Designing a minibinder for Extracellular matrix regulatory protein A

The surface that this binder covered on Extracellular matrix regulatory protein A was built around a largely hydrophobic stretch of β-strands, with short helices and charged side chains at its borders. The 85-residue minibinder lay against it with its second and third helices.

Target sequence: MTIKLINIGFGNIISANRMISIVSPESAPIKRMIQDARDRGMLIDATYGRRTRAVVVMDSDHIILSAVQPETVAHRLSVKEEIMDEGQG

Starting binder sequence: SNADQIYAFKAQLEEMIRQLEEAKKREPSDSVDAAIIILKSAASHFGKVAAGGPDPDQVELLRGMLGRARRLFERTMREVAAAMQ

Co-folded model of the target and the binder:
């Protein structure tokens, strides 16, 4: 059982093993989902005051806001040699 | 093959999306709209991983993500059913 950890900016590390998906914050349904999570105390703001660029949806109904672009987070999720690169040629 | 397994996972996401789209026609809801966006993004990611020569660890990671996506789908469908009562 492999645990994969992903940096979502400012040293904030999350478990990919708990993620459902990463989406843009731009659409109305996602903005309403974010507000609903905030109202229920299920919102984690990891932007450090910067503009939200990615919305990470977790299996615990927690929503995590990140200032790292969605494509960057998705790439980090996809690679097995991302930040902890083992010298791949 | 690992790619074949991930494509099978992606197909399950697409079926859930189809059911959400049908539910939307009967009972429009913000939760259904959000779930569709979330699952479509997951399906797109699965397709990219499958195309990139995935290894067994990636298959297991995506199998886990599929399971979590299914739980979101099931909860969303329950919320739709509750809203109709």
């Amino acid at each position: 059982m492999t645990i994969k950890l992903i940096n979502i900016g400012f040293g904030n590390i999350i478990s990919a093993n708990r993620m459902i998906s990463i989406v843009s914050p731009e659409s109305a349904p996602i903005k309403r989902m974010i507000q609903d999570a905030r109202d229920r105390g299920m919102l984690i703001d990891a932007t450090y005051g910067r503009r939200t660029r990615a919305v990470v949806v977790m299996d615990s109904d927690h929503i995590i806001l990140s200032a790292v672009q969605p494509e960057t987070v998705a790439h980090r999720l996809s690679v097995k040699e991302e930040i902890m690169d083992e010298g791949q040629g | 093959s690992n790619a074949d397994q991930i494509y099978a996972f992606k197909a399950q996401l697409e079926e859930m999306i189809r059911q959400l789209e049908e539910a939307k026609k009967r009972e429009p809801s913000d939760s259904v709209d959000a779930a569709i966006i979330i699952l479509k993004s997951a399906a797109s990611h699965f397709g990219k991983v499958a195309a990139g020569g995935p290894d067994p660890d990636q298959v297991e990671l995506l199998r886990g993500m599929l399971g979590r996506a299914r739980r979101l789908f099931e909860r969303t469908m329950r919320e739709v059913a509750a809203a109709m009562q």

Every structure and binding effect described here was predicted by computation, and none was measured. Each candidate carried substitutions in the binder and was compared with the template, the best design up to that point.

1. Asp30Ser, Ala34Glu and Arg68Lys together were predicted to be severely damaging, and no reliable binding pose emerged. In the template, Asp30 formed a salt bridge with target Arg32, Ala34 grazed target Pro29, Ile30 and Met33, and Arg68 hydrogen-bonded to the backbone of target Ala16, Asn17 and Met19. Removing a charge pair, placing an acid beside nonpolar residues and reducing hydrogen-bonding capacity could each have contributed.

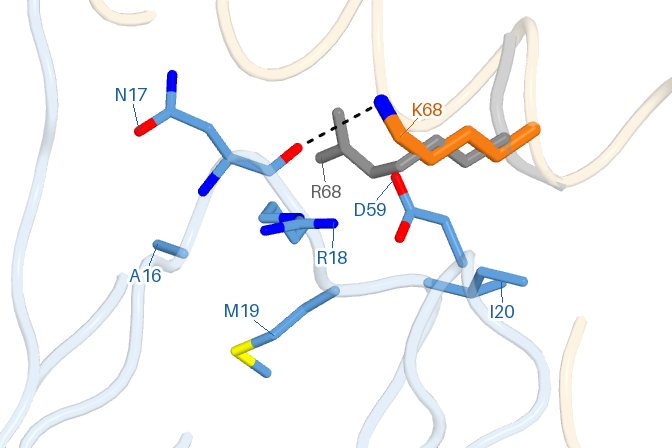
Arg68Lys beside target Ala16, Asn17, Met19 and Asp59, with the old side chain gray, the new one orange and target residues blue. Dashes in these pictures mark polar contacts in a single prediction; the discussion ignores those that don't recur across predictions.

2. Arg68Met, Leu72Phe and Arg75Gln were predicted to be tolerated, and the template stayed. Met68 gave up the backbone hydrogen bonds but still rested against target Asn17, Arg18 and Asp59. Phe72 took over leucine's contact with target Ile20, while Gln75 lost the salt bridge to target Asp61. Neither arginine was indispensable in this combination, although gains and losses may have cancelled.

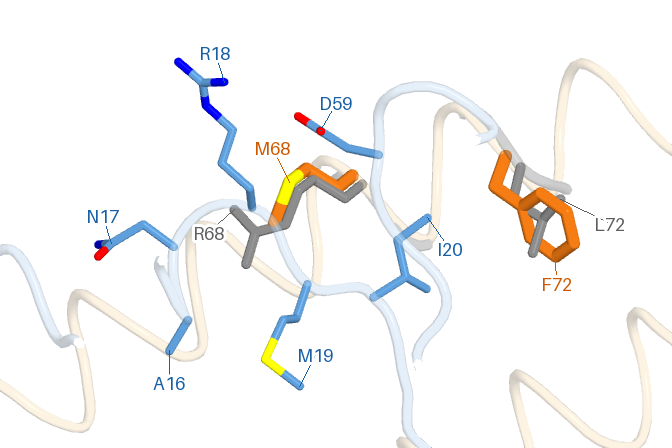
Arg68Met and Leu72Phe near target Asn17, Arg18, Ile20 and Asp59.

3. Ala42His was predicted to destabilize the complex greatly, leaving no credible pose. Ala42 sat close to the target's strand, where it shared a backbone hydrogen bond with Ser21. An imidazole ring probably needed more room than that close approach allowed.

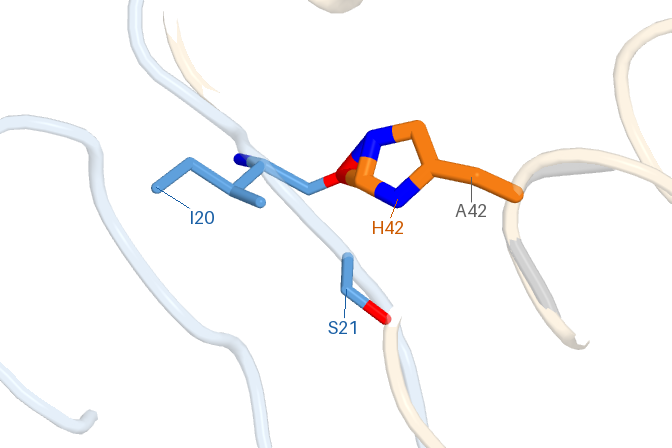
Ala42His next to target Ile20 and Ser21.

4. Asp30Tyr, Ala34Phe and Ile38Tyr came out far behind in the prediction, with no dependable placement of the binder. Ile38 had packed against target Val57 and shared a backbone hydrogen bond with target Ser21. Three aromatic rings on one face of the second helix may have overcrowded the interface, and tyrosine could not replace Asp30's salt bridge.

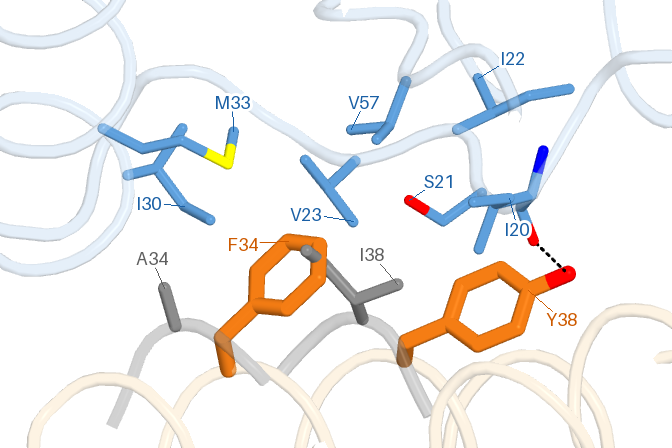
Ile38Tyr and Ala34Phe among target Ser21, Val23, Ile30, Met33 and Val57.

5. His45Gly was predicted to be damaging. Histidine had leaned on target Leu77, whereas glycine made no lasting contact. The missing packing was a likely cause, perhaps compounded by glycine's tendency to loosen a helix.

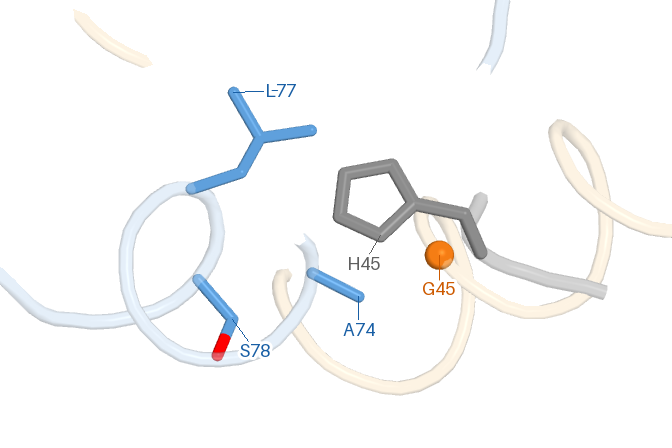
His45Gly near target Ala74, Leu77 and Ser78.

6. Ala34Phe, this time alone, came out level in the prediction and was not kept. The ring reached target Arg32, Met33 and Asp36. Binder Asp33 gained a salt bridge to target Arg32, and binder Ile38 gained contact with target Ile20. However, binder Asp30, Asp33 and Ile37 lost their packing against target Arg32, Pro29 and Val23, respectively. The added bulk apparently traded one set of contacts for another.

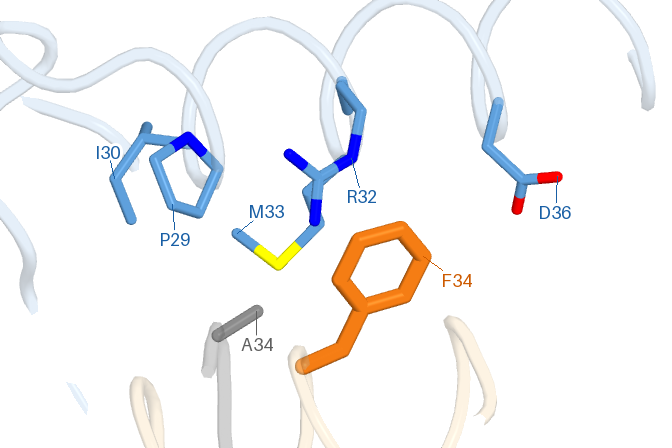
Ala34Phe beside target Pro29, Arg32, Met33 and Asp36.

7. Leu72Arg was predicted to be advantageous and became the template. Leucine had packed on target Ile20, while arginine only brushed target Ile20, Met33, Val57 and Asp61. Binder Ala42 also lost its hydrogen bond to target Ser21, and binder Arg68 its packing on target Met19, so the contacts did not explain the gain. A positive charge near target Asp61 may have helped, though no salt bridge appeared.

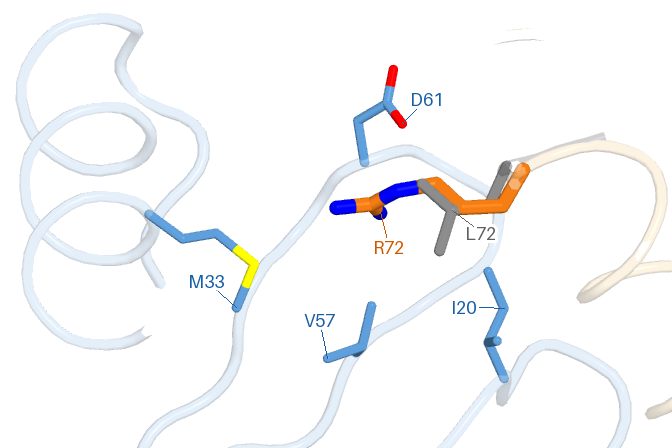
Leu72Arg near target Ile20, Met33, Val57 and Asp61.

8. Ala34Asp, Ser41Asp and Arg68Lys were predicted to be highly destabilizing, and the binder found no convincing pose. Ala34 now packed on target Pro29, and Ser41 hydrogen-bonded to the backbone of target Ile22. Carboxylates are costly to bury and, unlike serine, cannot donate a hydrogen bond, but their effect could not be separated from that of the lysine.

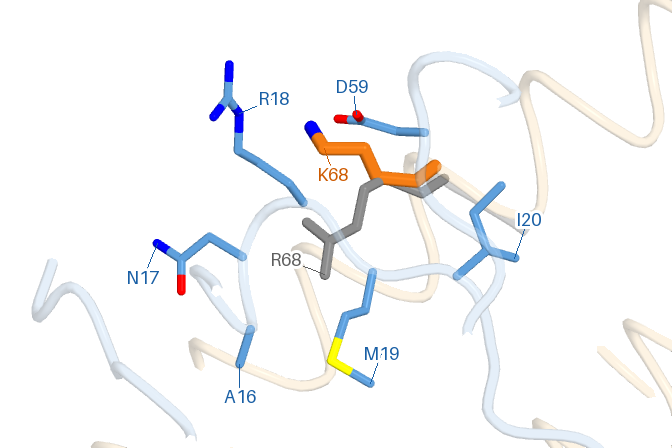
Arg68Lys alongside target Ala16, Asn17, Arg18, Met19 and Asp59.

9. With Ala42Val, Arg68His and Arg72Lys, the candidate came out behind in the prediction. Val42 packed against target Ile20 and Ser21, which alanine had only skimmed. His68 kept the hydrogen bond to the backbone of target Asn17 but lost those to Ala16 and Met19, and Lys72 no longer reached target Met33 or Val57. Whatever valine's closer packing was worth, the set as a whole did not benefit.

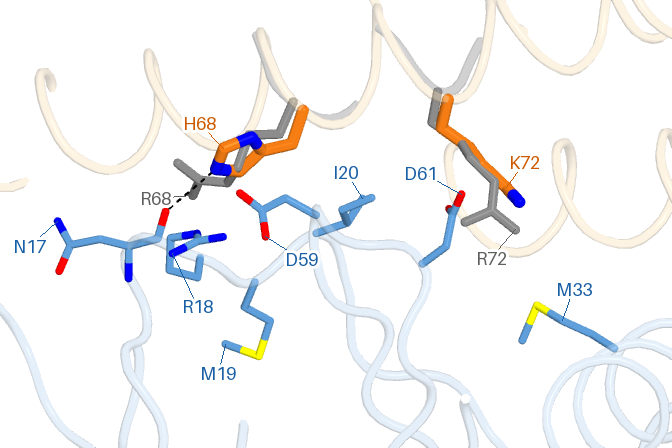
Arg68His and Arg72Lys near target Asn17, Ile20, Asp59 and Asp61.

10. Glu74Asp was predicted to be neutral, so the template was unchanged. Neither acid made steady contact with the target. Elsewhere, binder Asp57 formed a salt bridge with target Lys80 and binder Arg68 regained contact with target Met19, without any evident benefit.

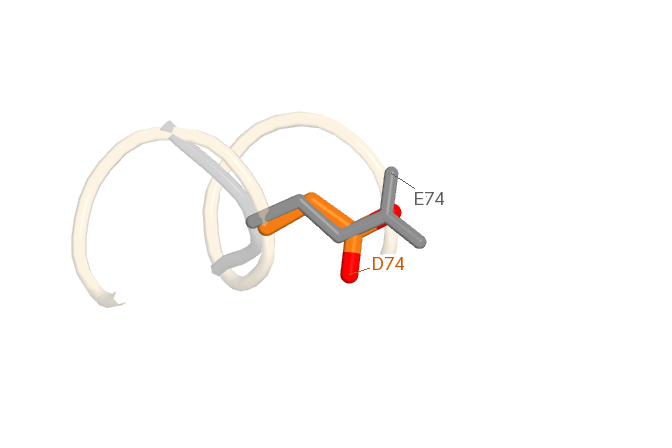
Glu74Asp, with no target residue close enough to be drawn.

11. The combination of Ala34Val, Ser41Ile and Arg72Phe was predicted to be very damaging and gave no trustworthy pose. Isoleucine lacked the hydroxyl with which Ser41 could bond to the backbone of target Ile22, valine added branching beside target Pro29, and phenylalanine removed the charge near target Asp61. Any of these might have spoiled the fit.

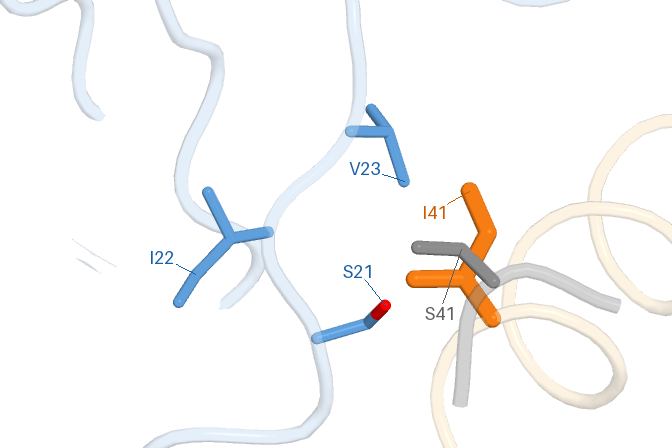
Ser41Ile against target Ser21, Ile22 and Val23.

12. Arg72Ser came out far behind in the prediction. Serine retained only a slight touch on target Ile20 and fell short of target Met33, Val57 and Asp61. Arginine's light contacts had understated this position's importance. Serine offered neither arginine's charge and reach nor leucine's nonpolar bulk, which may explain the size of the loss.

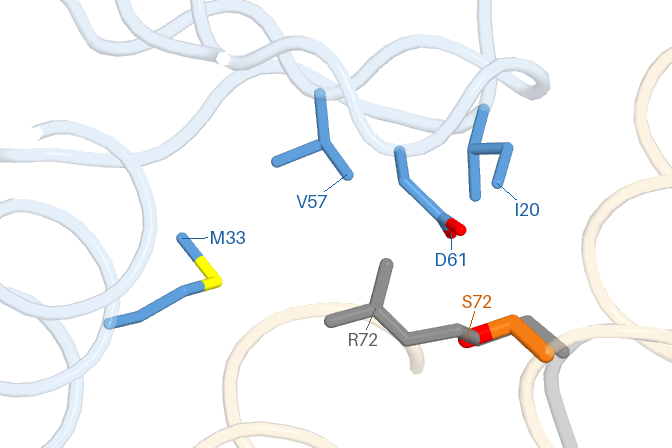
Arg72Ser near target Ile20, Met33, Val57 and Asp61.

13. Arg68Lys on its own was predicted to destabilize the complex. Lysine kept the hydrogen bond to the backbone of target Asn17 and, along with binder Arg72, gained packing on target Ile20, but the bonds to target Ala16 and Met19 were gone. Since the charge was unchanged, arginine's broad guanidinium group probably suited these backbone carbonyls better than a single amine did. The loss was smaller than in candidates 1 and 8, suggesting that their other substitutions had also mattered.

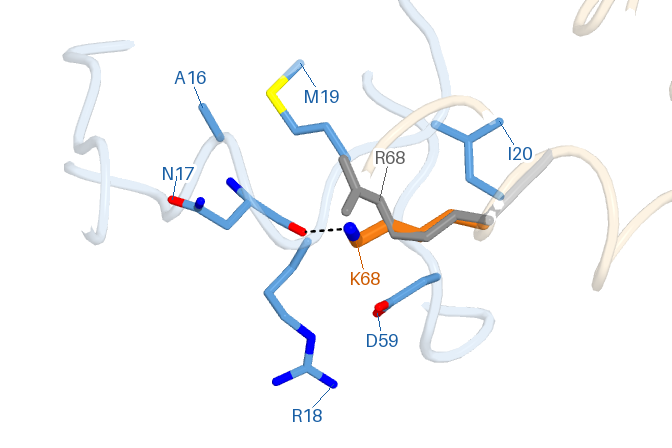
Arg68Lys with target Ala16, Asn17, Met19, Ile20 and Asp59.

14. Ile38Leu, Leu61Gln and Met84Ala were predicted to stabilize the complex, and all three passed into the template. Leu38 kept the backbone hydrogen bond to target Ser21 and the packing on target Met33 and Val57, while adding packing on target Ser21 and Val23. Gln61 exchanged leucine's contact with target Ala16 for a hydrogen bond to the backbone of target Leu77, and binder Arg68 again packed on target Met19. Position 84 had no steady target contact. Fuller packing and the new hydrogen bond were both plausible causes, but neither was tested alone.

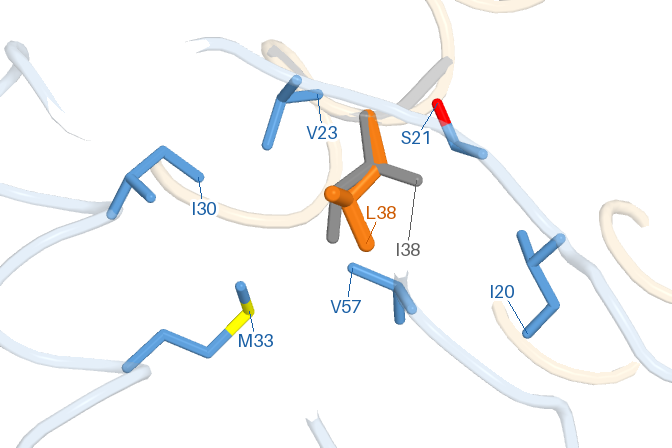
Ile38Leu among target Ser21, Val23, Met33 and Val57.

15. Val32Ile was predicted to be tolerated but brought no gain and was not adopted. Neither side chain engaged the target, so an extra methylene group had little apparent way to affect the interface.

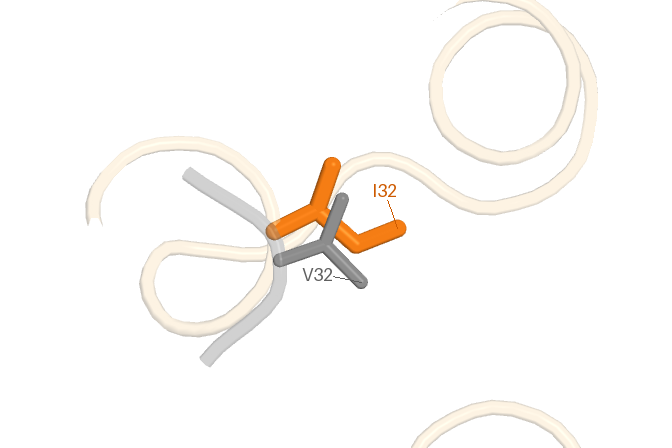
Val32Ile, with no target residue within drawing range.

16. Gln58Asn, Thr76Leu and Val80Leu came out ahead in the prediction and were carried forward together. The shorter Asn58 preserved the hydrogen bond to the backbone of target Ser78, and positions 76 and 80 made no steady target contact before or after. Binder Ala34 and Arg72 gained packing on target Pro29 and Ile20, respectively, while binder Arg68 lost it on target Met19. Leucine favors helices more than threonine or valine does, so a steadier third helix was one possible explanation.

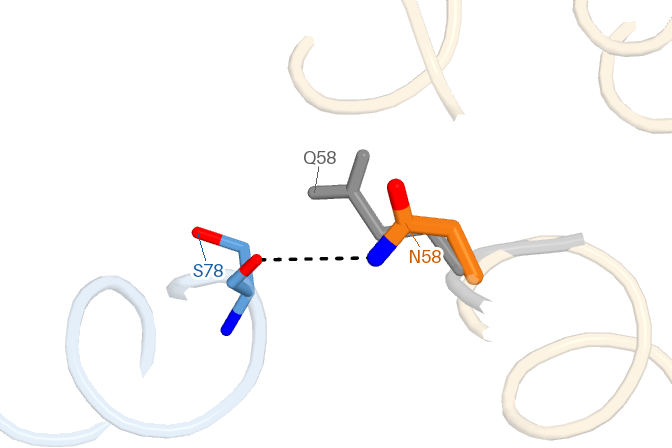
Gln58Asn beside target Ser78.

17. Ala42Asn was predicted to be strongly damaging. Asparagine made a new hydrogen bond to the backbone of target Ile20, but the binder shifted. Its Asp30 lost the salt bridge to target Arg32, its Ile37 came off target Val23, and its His45 came off target Leu77. As with histidine, the larger polar side chain seemed not to fit where alanine had.

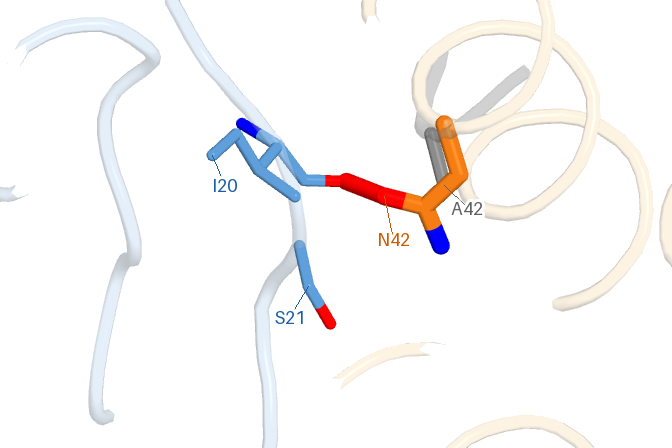
Ala42Asn near target Ile20 and Ser21, with the template overlaid on the candidate's pose.

18. Ala34Asn, Val49Ile and Met65Lys were predicted to destabilize the complex severely, and no reliable pose was found. Ala34 had packed on target Pro29 and Met65 on target Leu77, while Val49 had just grazed target Ser78. Putting an amide and a charge into those nonpolar contacts may have been costly, though no substitution could be singled out.

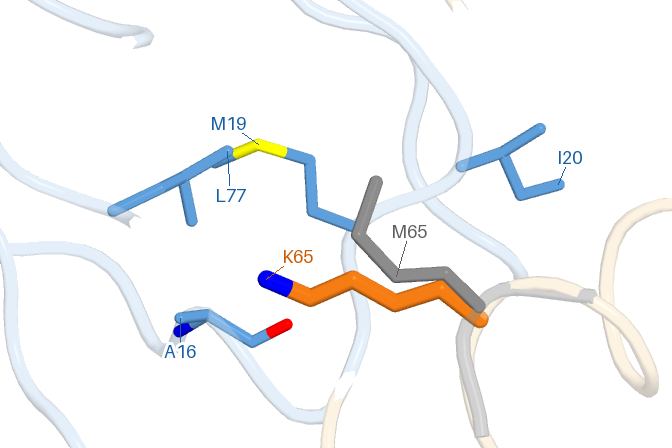
Met65Lys near target Ala16, Met19, Ile20 and Leu77, with the candidate overlaid on the template's pose.

19. Leu38Arg came out far behind in the prediction, without a credible pose. Leucine had nestled among target Ser21, Val23, Met33 and Val57. Arginine would have brought a long, charged side chain into this mostly hydrophobic patch, probably with no partner to offset its burial.

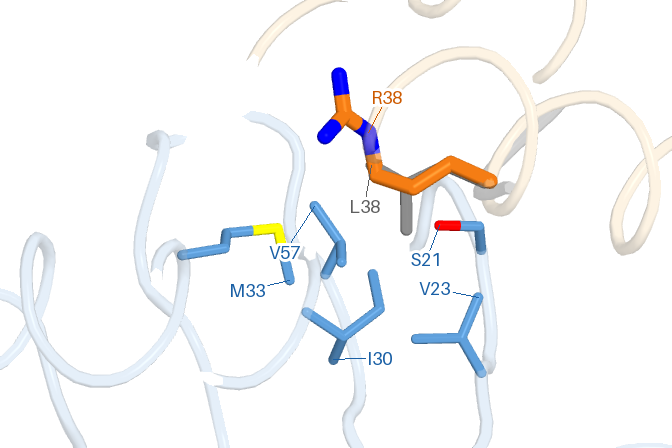
Leu38Arg among target Ser21, Val23, Met33 and Val57.

The best design overall was candidate 16, which carried Ile38Leu, Gln58Asn, Leu61Gln, Leu72Arg, Thr76Leu, Val80Leu and Met84Ala. It came out far ahead of the starting binder in the prediction, and its interface was modelled with confidence.

Final binder sequence: SNADQIYAFKAQLEEMIRQLEEAKKREPSDSVDAAIILLKSAASHFGKVAAGGPDPDNVEQLRGMLGRARRRFERLMRELAAAAQ

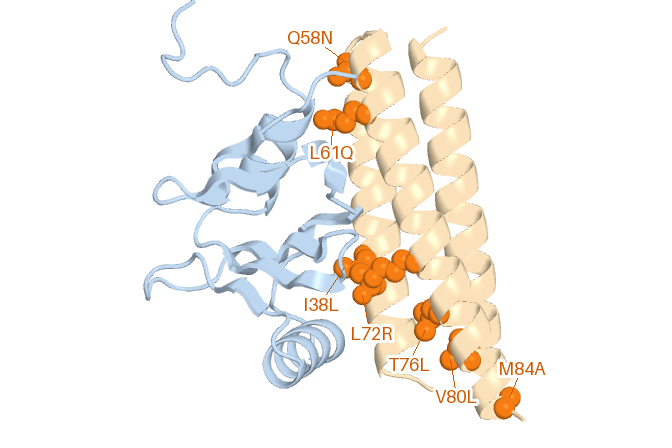
The whole final complex, with the target pale blue, the binder pale orange and side chains that differ from the start as orange spheres.

At the center of the interface, the predictions favored a close, mostly aliphatic fit. Binder Ile37 and Leu38 covered the patch formed by target Val23, Pro29, Ile30, Met33 and Val57, while the small Ser41 and Ala42 lay against the strand, with the serine bonded to the backbone of target Ile22. Binder His45 and Met65 supplied packing on target Leu77. At binder position 34, alanine sufficed and phenylalanine was tolerated.

Around that center, the predictions favored polar side chains able to reach the target's backbone: Arg68 for target Ala16, Asn17 and Met19, Asn58 for target Ser78, and Gln61 for target Leu77, although the last two were only tested in combinations. Arginine was the preferred residue at binder position 72, over target Ile20 and near Asp61. Binder Asp30, Asp55 and Arg75 paired with target Arg32, Lys80 and Asp61, but their individual worth was not established.

The substitutions that the predictions most clearly argued against were a positive charge at binder position 38, a larger polar residue at 42, a very small one at 45 or 72, and lysine in place of Arg68.